# Designing a nanobody against sirohydrochlorin cobaltochelatase

The target is sirohydrochlorin cobaltochelatase from Methanosarcinales, an enzyme that inserts cobalt into a vitamin B12 precursor. The sequence may represent a single domain.

Target sequence: MDEIGILVMGHGSKLPYNKEIVESVAKNLAKKHDIRVQTAYMGMNEPSIEEGLRMLAETGVKRIVAVPIFLAHGVHTLKDIPRVLGVSEGKTESITVNGNTVEVSYAGPLGADERIADIAFSRVQEVL

Starting nanobody, 112 residues: EVQLVESGGGLVQAGGSLRLSCVASGIILEKRLMAWYRQPPGNERDWVATIEGELLTYADSVKGRFTVSRDNAKNTLYLQMNSLEPEDTATYYCWDYDFDIWGQGTLVTVSS

Backbone model:
């Protein structure tokens, strides 16, 4: 975990809810794992993916793992994000941003995880 | 109203160069996530290149030959195409991620 930064990437929205979720995930990842975490968004919100990569690179981490806070794969995670990053899912590439070169890996979305079902059931319980 | 207008296409000999422009109105292009795509005759629209801030990425088929740049003062995105091949013949489009808008396209024909 040393020398790794995490870029948590959200879709972005004019409404606050996506940003609130992504920031909460980033805060909890940083707290639980004592690791540098930076948020970034594809659009509507700051920082952009490029700005987030730059901000992490400036902290001196050697490697960035970019993780999309998306439920499932779609056009954004399959095409748009890897085209912005220059990194295919599960691969690592050297990326230069603002004169800083870091290794960037692109992780998959949340996917079919049992923990999501637990969350969904909590939402059910809230309206019973 | 947000508009993207491509220009600079035309007929060029194989091995030649062209510079395409995409002029934006209604938005400021600086730092935005934008891309170039192309649609060869009778085929699907293919990704060419993406820019966000200073990050530039390219499709494998155009790496080393095509360069994207942005002129913030002119609010214009460029695609410099060098060492053109007949396979580069297509209508070229610029695209803005946030608004999901396309220009009308500009035709590039590369003759052998």
């Amino acid at each position: 975990m040393d020398e790794i930064g995490i870029l948590v990437m959200g879709h972005g929205s004019k409404l606050p809810y996506n940003k609130e979720i992504v920031e909460s995930v980033a805060k909890n990842l940083a707290k639980k794992h004592d690791i540098r975490v930076q948020t970034a968004y594809m659009g509507m919100n700051e920082p952009s993916i490029e700005e987030g990569l730059r901000m992490l690179a400036e902290t001196g981490v050697k490697r960035i793992v970019a993780v999309p806070i998306f439920l499932a794969h779609g056009v954004h995670t399959l095409k748009d994000i890897p085209r912005v990053l220059g990194v295919s899912e599960g691969k690592t590439e050297s990326i230069t941003v603002n004169g800083n070169t870091v290794e960037v890996s692109y992780a998959g979305p949340l996917g079919a995880d049992e923990r999501i079902a637990d969350i969904a059931f909590s939402r059910v319980q809230e309206v019973l | 109203e947000v508009q993207l207008v491509e220009s600079g296409g035309g007929l060029v000999q194989a091995g030649g160069s062209l510079r395409l422009s995409c002029v934006a109105s209604g938005i400021i292009l600086e730092k935005r996530l934008m891309a170039w795509y192309r649609q060869p005759p009778g085929n699907e629209r293919d990704w060419v290149a993406t820019i966000e801030g200073e990050l530039l990425t390219y499709a494998d088929s155009v790496k080393g030959r095509f360069t994207v740049s942005r002129d913030n003062a002119k609010n214009t995105l460029y695609l410099q195409m060098n060492s053109l091949e007949p396979e580069d013949t297509a209508t070229y489009y610029c695209w803005d991620y946030d608004f999901d808008i396309w220009g009308q396209g500009t035709l590039v024909t590369v003759s052998s």

Numbering runs sequentially along each chain and follows no antibody scheme. The target's site includes helical residues I49, E50, H76, D80, R83 and V84, and loop residues H11, M42, G43, M44, S48 and G86. The starting binder meets it with all three CDR loops and framework residues Y37 and W47.

All structures and binding effects here are computed, not measured. Each round makes one substitution in the parent sequence, meaning the best binder so far.

## Round 1: G53V

Problem: Is a gain, a loss or no change predicted from G53V in CDR2?

Solution: A large predicted loss. Binder G53 only grazes target E50. Valine packs against it, but the binder's acidic E52 now also lies close to that glutamate. Charge repulsion, or the loss of glycine's backbone freedom, may outweigh the added contact.

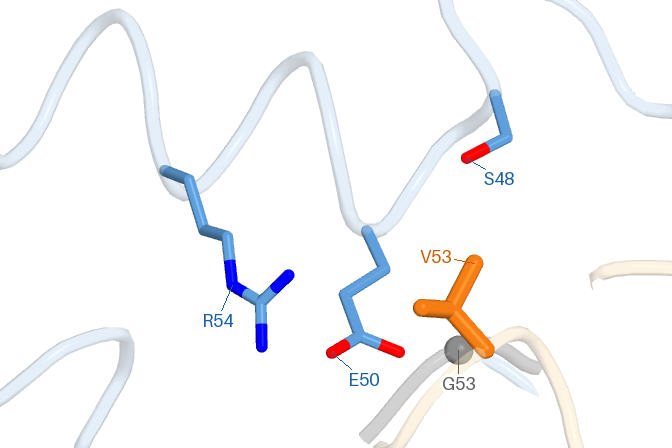
G53V near target S48, E50 and R54, with the old side chain gray, the new one orange and target residues blue. Only one of the repeated predictions is pictured each time, with dashes for its possible hydrogen bonds; the text goes by what most predictions agree on, which may be fewer bonds.

## Round 2: T57N

Problem: How does T57N in CDR2 fare against the parent sequence in the model?

Solution: It fares better and becomes the parent sequence. Threonine hydrogen-bonds to the backbone of target R83 and packs on R83 and G86. Asparagine gives up the R83 packing but bonds to the backbones of both R83 and V84. That extra bond plausibly explains the gain, even though binder Y97 loses contact with target D80.

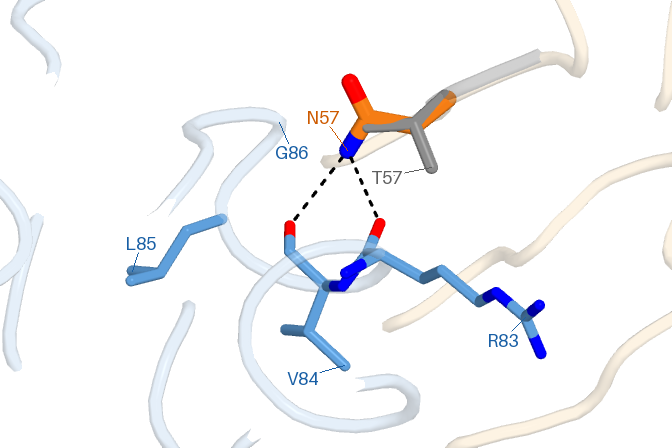
T57N beside target R83, V84, L85 and G86.

## Round 3: N57F

Problem: Is predicted binding tighter, looser or the same with N57F?

Solution: Much looser, and no reliable complex emerges. Phenylalanine's ring cannot replace asparagine's hydrogen bonds to the backbone of target R83 and V84, which is a likely cause.

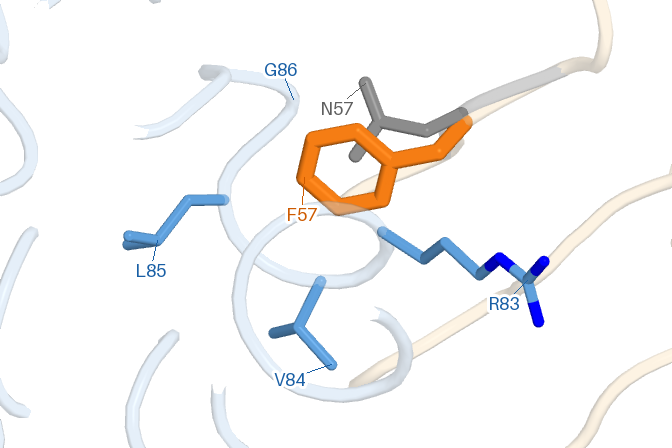
N57F overlaid on the parent's pose, near target R83, V84 and G86.

## Round 4: L33A

Problem: Should someone ordering L33A, in CDR1, expect better or worse binding?

Solution: Worse; predicted binding drops steeply. Leucine packs on target V84, which alanine scarcely reaches. Binder Y97 regains target D80, but this apparently cannot make up for the lost hydrophobic contact.

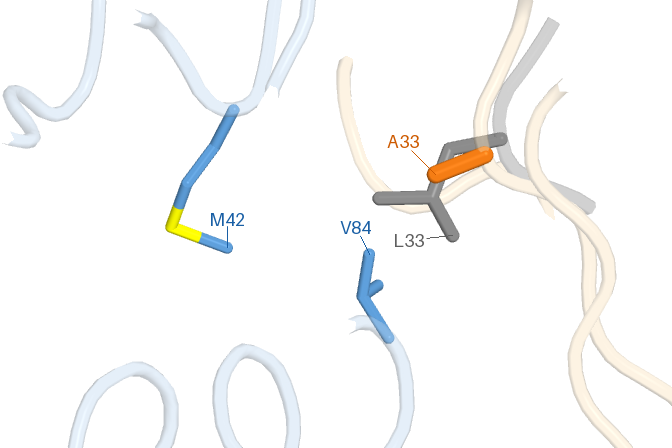
L33A with target M42 and V84.

## Round 5: E52W

Problem: Does E52W in CDR2 bring a predicted gain, loss or no change?

Solution: A large predicted loss. Glutamate packs on target S48, E50 and V84 and hydrogen-bonds to the backbone of I49 and E50. The tryptophan variant cannot be placed with confidence, perhaps because its rigid rings are too bulky for this space.

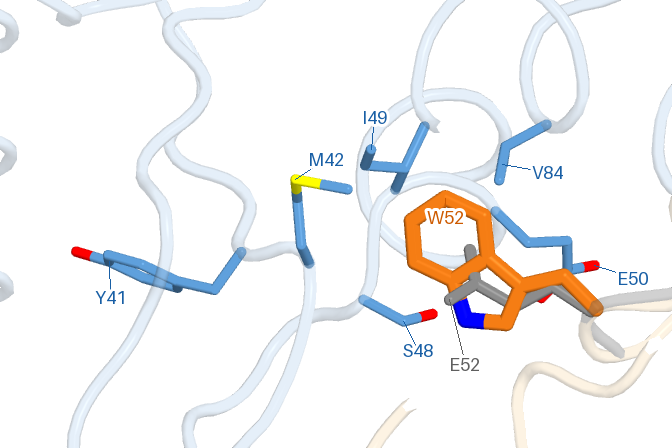
E52W overlaid on the parent's pose, among target M42, S48, I49, E50 and V84.

## Round 6: L55F

Problem: How does modelled binding of L55F, in CDR2, compare with the parent sequence?

Solution: It fares far worse. Leucine rests on target E50 and V97. Phenylalanine keeps both and adds L53, while binder Y97 gains a hydrogen bond to target H11. These contacts do not explain the decline.

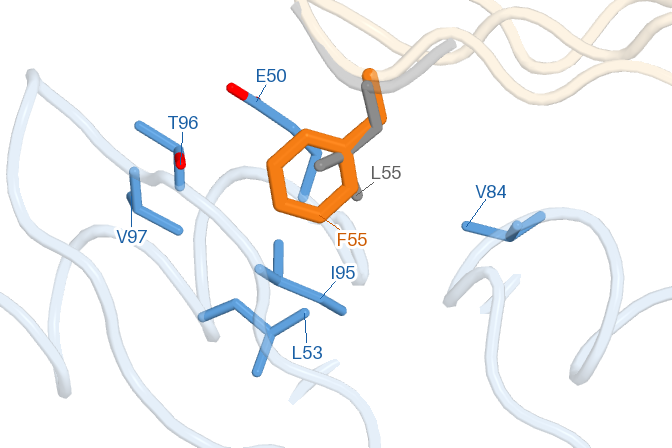
L55F near target E50, L53 and V97.

## Round 7: Y97R

Problem: What is the computed verdict on Y97R in CDR3: tighter, looser or the same?

Solution: Much looser. Tyrosine packs on target M42 and H76. Arginine retains these contacts and hydrogen-bonds to H11, but a flexible, charged chain probably suits this methionine and histidine surface less well than a ring.

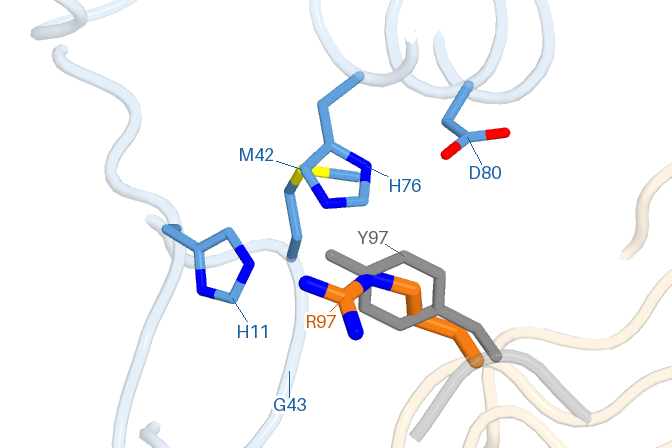
Y97R among target H11, M42, H76 and D80.

## Round 8: T50E

Problem: Before ordering T50E, in CDR2, should we expect better or worse binding?

Solution: Far worse, by prediction, with no trustworthy pose. Binder T50 packs on target R83 and V84. Glutamate could in principle pair with the arginine, but it may be too long, or too costly to bury beside the valine.

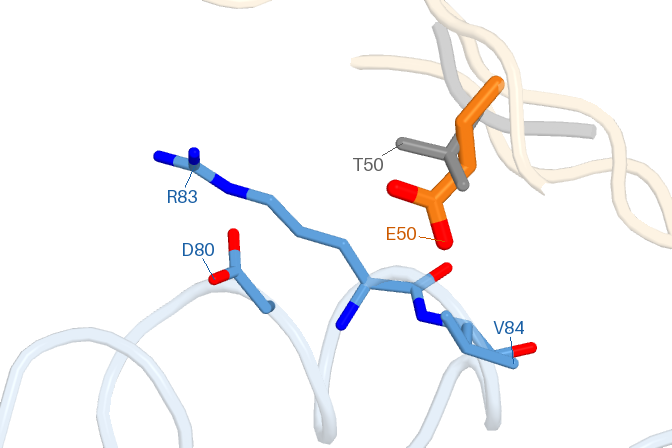
T50E overlaid on the parent's pose, near target D80, R83 and V84.

## Round 9: Y97F

Problem: Gain, loss or no change in predicted binding from Y97F?

Solution: A gain, so Y97F joins T57N in the parent sequence. Phenylalanine keeps tyrosine's packing on target M42 and H76 and extends it to H11 and G43. Removing the hydroxyl may let the ring settle closer without burying a polar group.

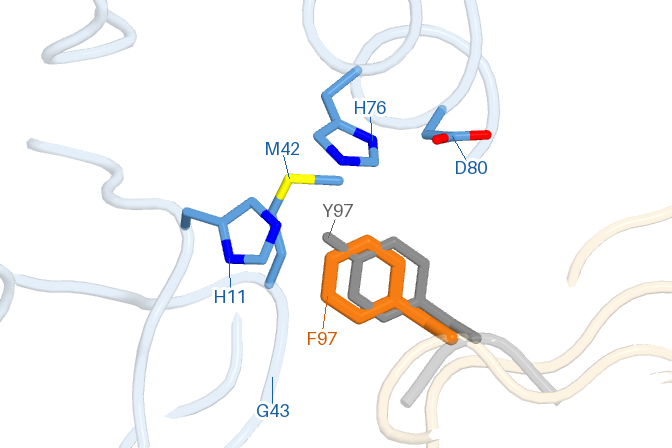
Y97F among target H11, M42, G43 and H76.

## Round 10: N57Q

Problem: How is N57Q predicted to fare against the parent sequence?

Solution: Far worse, and the model finds no convincing pose. Glutamine has the same amide as asparagine, one carbon farther out. The hydrogen bonds to the backbone of target R83 and V84 seem to depend on the shorter reach.

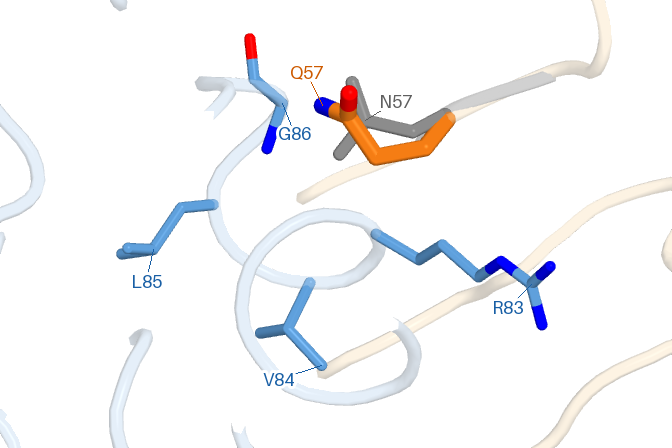
N57Q overlaid on the parent's pose, near target R83, V84 and G86.

## Round 11: L33R

Problem: Tighter, looser or the same in the model with L33R?

Solution: Much looser, with the binder's placement left uncertain. Arginine brings a long, charged side chain to where leucine packs on target V84, probably a poor match for that nonpolar surface.

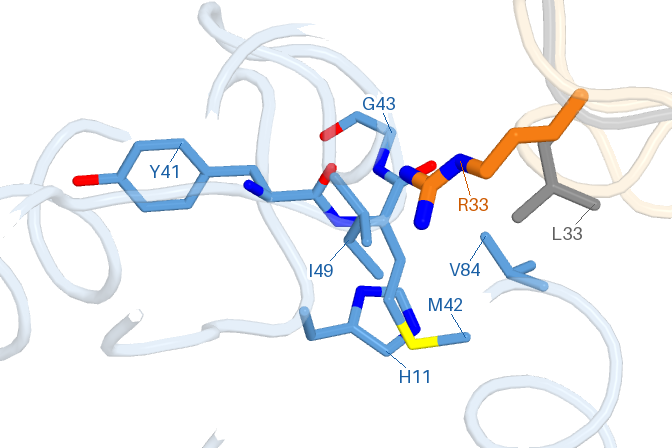
L33R overlaid on the parent's pose, near target H11, M42, I49 and V84.

## Round 12: E52M

Problem: If I order E52M, should I expect better or worse binding?

Solution: Better; predicted binding improves, and E52M enters the parent sequence. Methionine forfeits glutamate's hydrogen bonds to the target backbone, keeps the packing on S48, E50 and V84, and adds M42 and I49. Binder L33 now touches target M42 too. A slim, flexible, neutral chain likely fits where tryptophan does not, while removing a negative charge beside target E50.

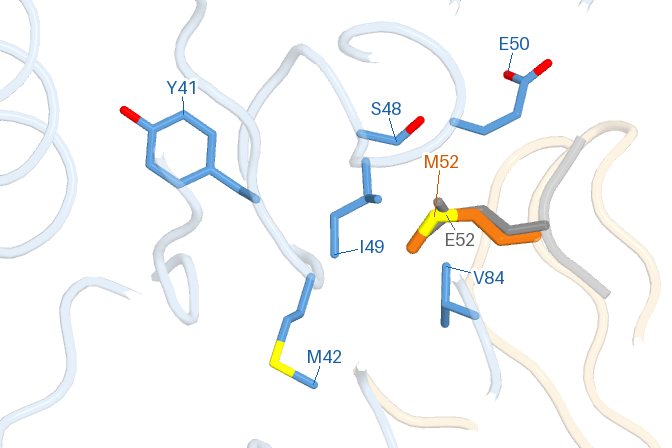
E52M among target M42, S48, I49, E50 and V84.

## Round 13: L55W

Problem: Is L55W a predicted gain, a loss or no change?

Solution: A large loss. In this parent sequence, leucine packs only on target E50. Tryptophan also reaches L53 and I95, but binder D98 loses its packing on target G43 and its hydrogen bond to the M44 backbone. Both aromatics do poorly here, so their bulk may disturb the overall fit.

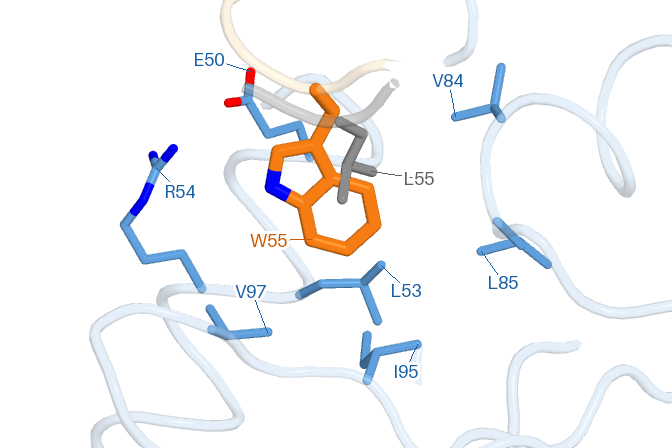
L55W near target E50, L53 and I95.

## Round 14: N57D

Problem: How does N57D compare with the parent sequence in predicted binding?

Solution: It fares far worse and yields no dependable complex. Aspartate matches asparagine's size but lacks its hydrogen-bond donor. If asparagine donates to the carbonyls of target R83 and V84, a carboxylate would repel them instead.

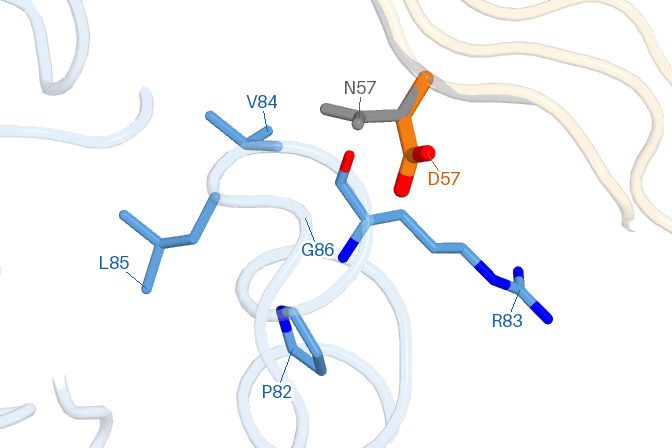
N57D overlaid on the parent's pose, near target R83, V84 and G86.

## Round 15: N57Y

Problem: Does the model rate N57Y as tighter, looser or the same?

Solution: Much looser, without a credible pose. Tyrosine can donate a hydrogen bond, but its hydroxyl lies beyond a large ring, probably too far out to replace asparagine at the backbone of target R83 and V84.

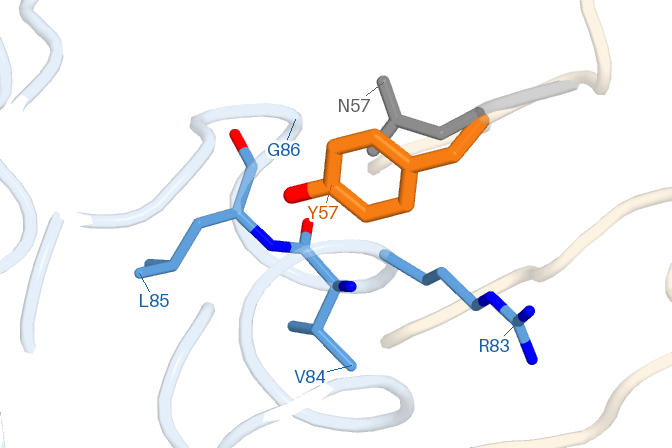
N57Y overlaid on the parent's pose, near target R83, V84 and G86.

## Round 16: L33I

Problem: Would an L33I order be expected to bind better or worse?

Solution: Worse; predicted binding falls sharply. Isoleucine packs on target M42 and V84, as leucine does. Elsewhere, binder E54 and N57 gain packing on target E50 and R83 respectively, but binder M52 loses target E50, and binder F97 and D98 lose G43. Branching nearer the backbone may shift the neighbouring loops.

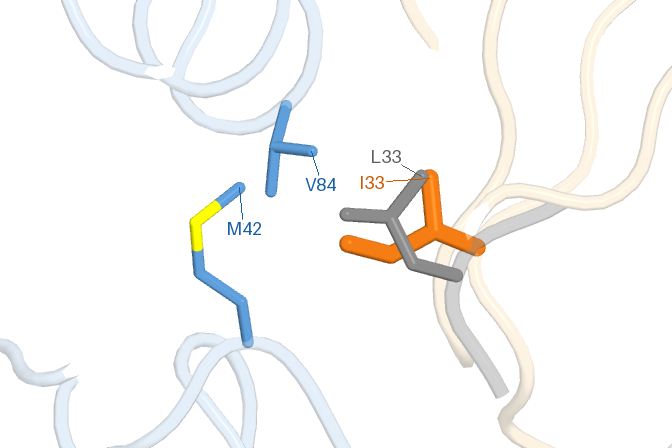
L33I with target M42 and V84.

## Round 17: D98Y

Problem: Is a gain, a loss or no change computed for D98Y in CDR3?

Solution: A large loss. Aspartate packs on target G43 and M44 and hydrogen-bonds to the M44 backbone. Tyrosine keeps the M44 packing and reaches K14, but loses G43 and the hydrogen bond, which appear to matter more.

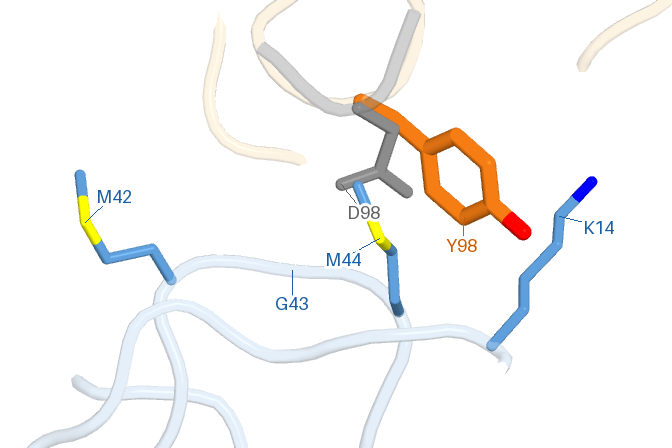
D98Y near target K14, G43 and M44.

## The resulting design

The best design carries E52M, T57N and Y97F. It is predicted to bind far better than the starting nanobody, with a confidently modelled interface.

Final sequence: EVQLVESGGGLVQAGGSLRLSCVASGIILEKRLMAWYRQPPGNERDWVATIMGELLNYADSVKGRFTVSRDNAKNTLYLQMNSLEPEDTATYYCWDFDFDIWGQGTLVTVSS

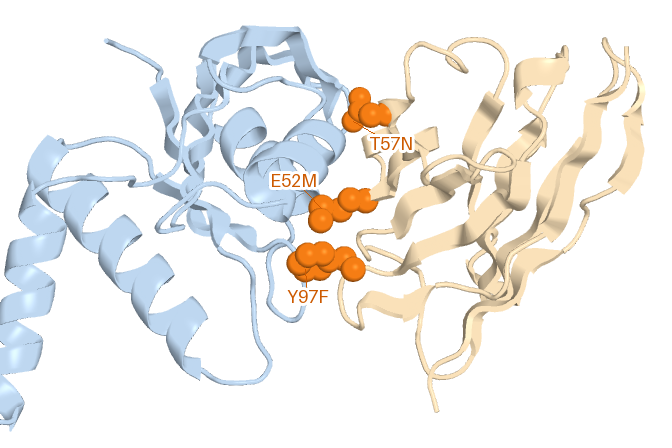
The whole final complex, with the target pale blue, the binder pale orange and the side chains that differ from the start as orange spheres.

## What this target wants

The predictions favor a closely fitted nonpolar core around target M42 and V84. On the binder, that means leucine at 33, flexible methionine at 52 and phenylalanine at 97, with compact threonine at 50 against target R83 and V84.

They also favor short polar side chains that bond to the target's backbone: binder N57 at R83 and V84, and binder D98 at M44. Binder Y37 and W47 hold target R83, and binder K31 forms a salt bridge with target E51, although these three positions remain untested.

The substitutions to avoid, by these predictions, are aromatics at binder positions 55, 57 and 98, tryptophan at 52, valine at 53, and charged side chains in the core. Even conservative swaps such as L33I, N57Q and N57D are predicted to be costly, and added contacts alone do not signal a better design.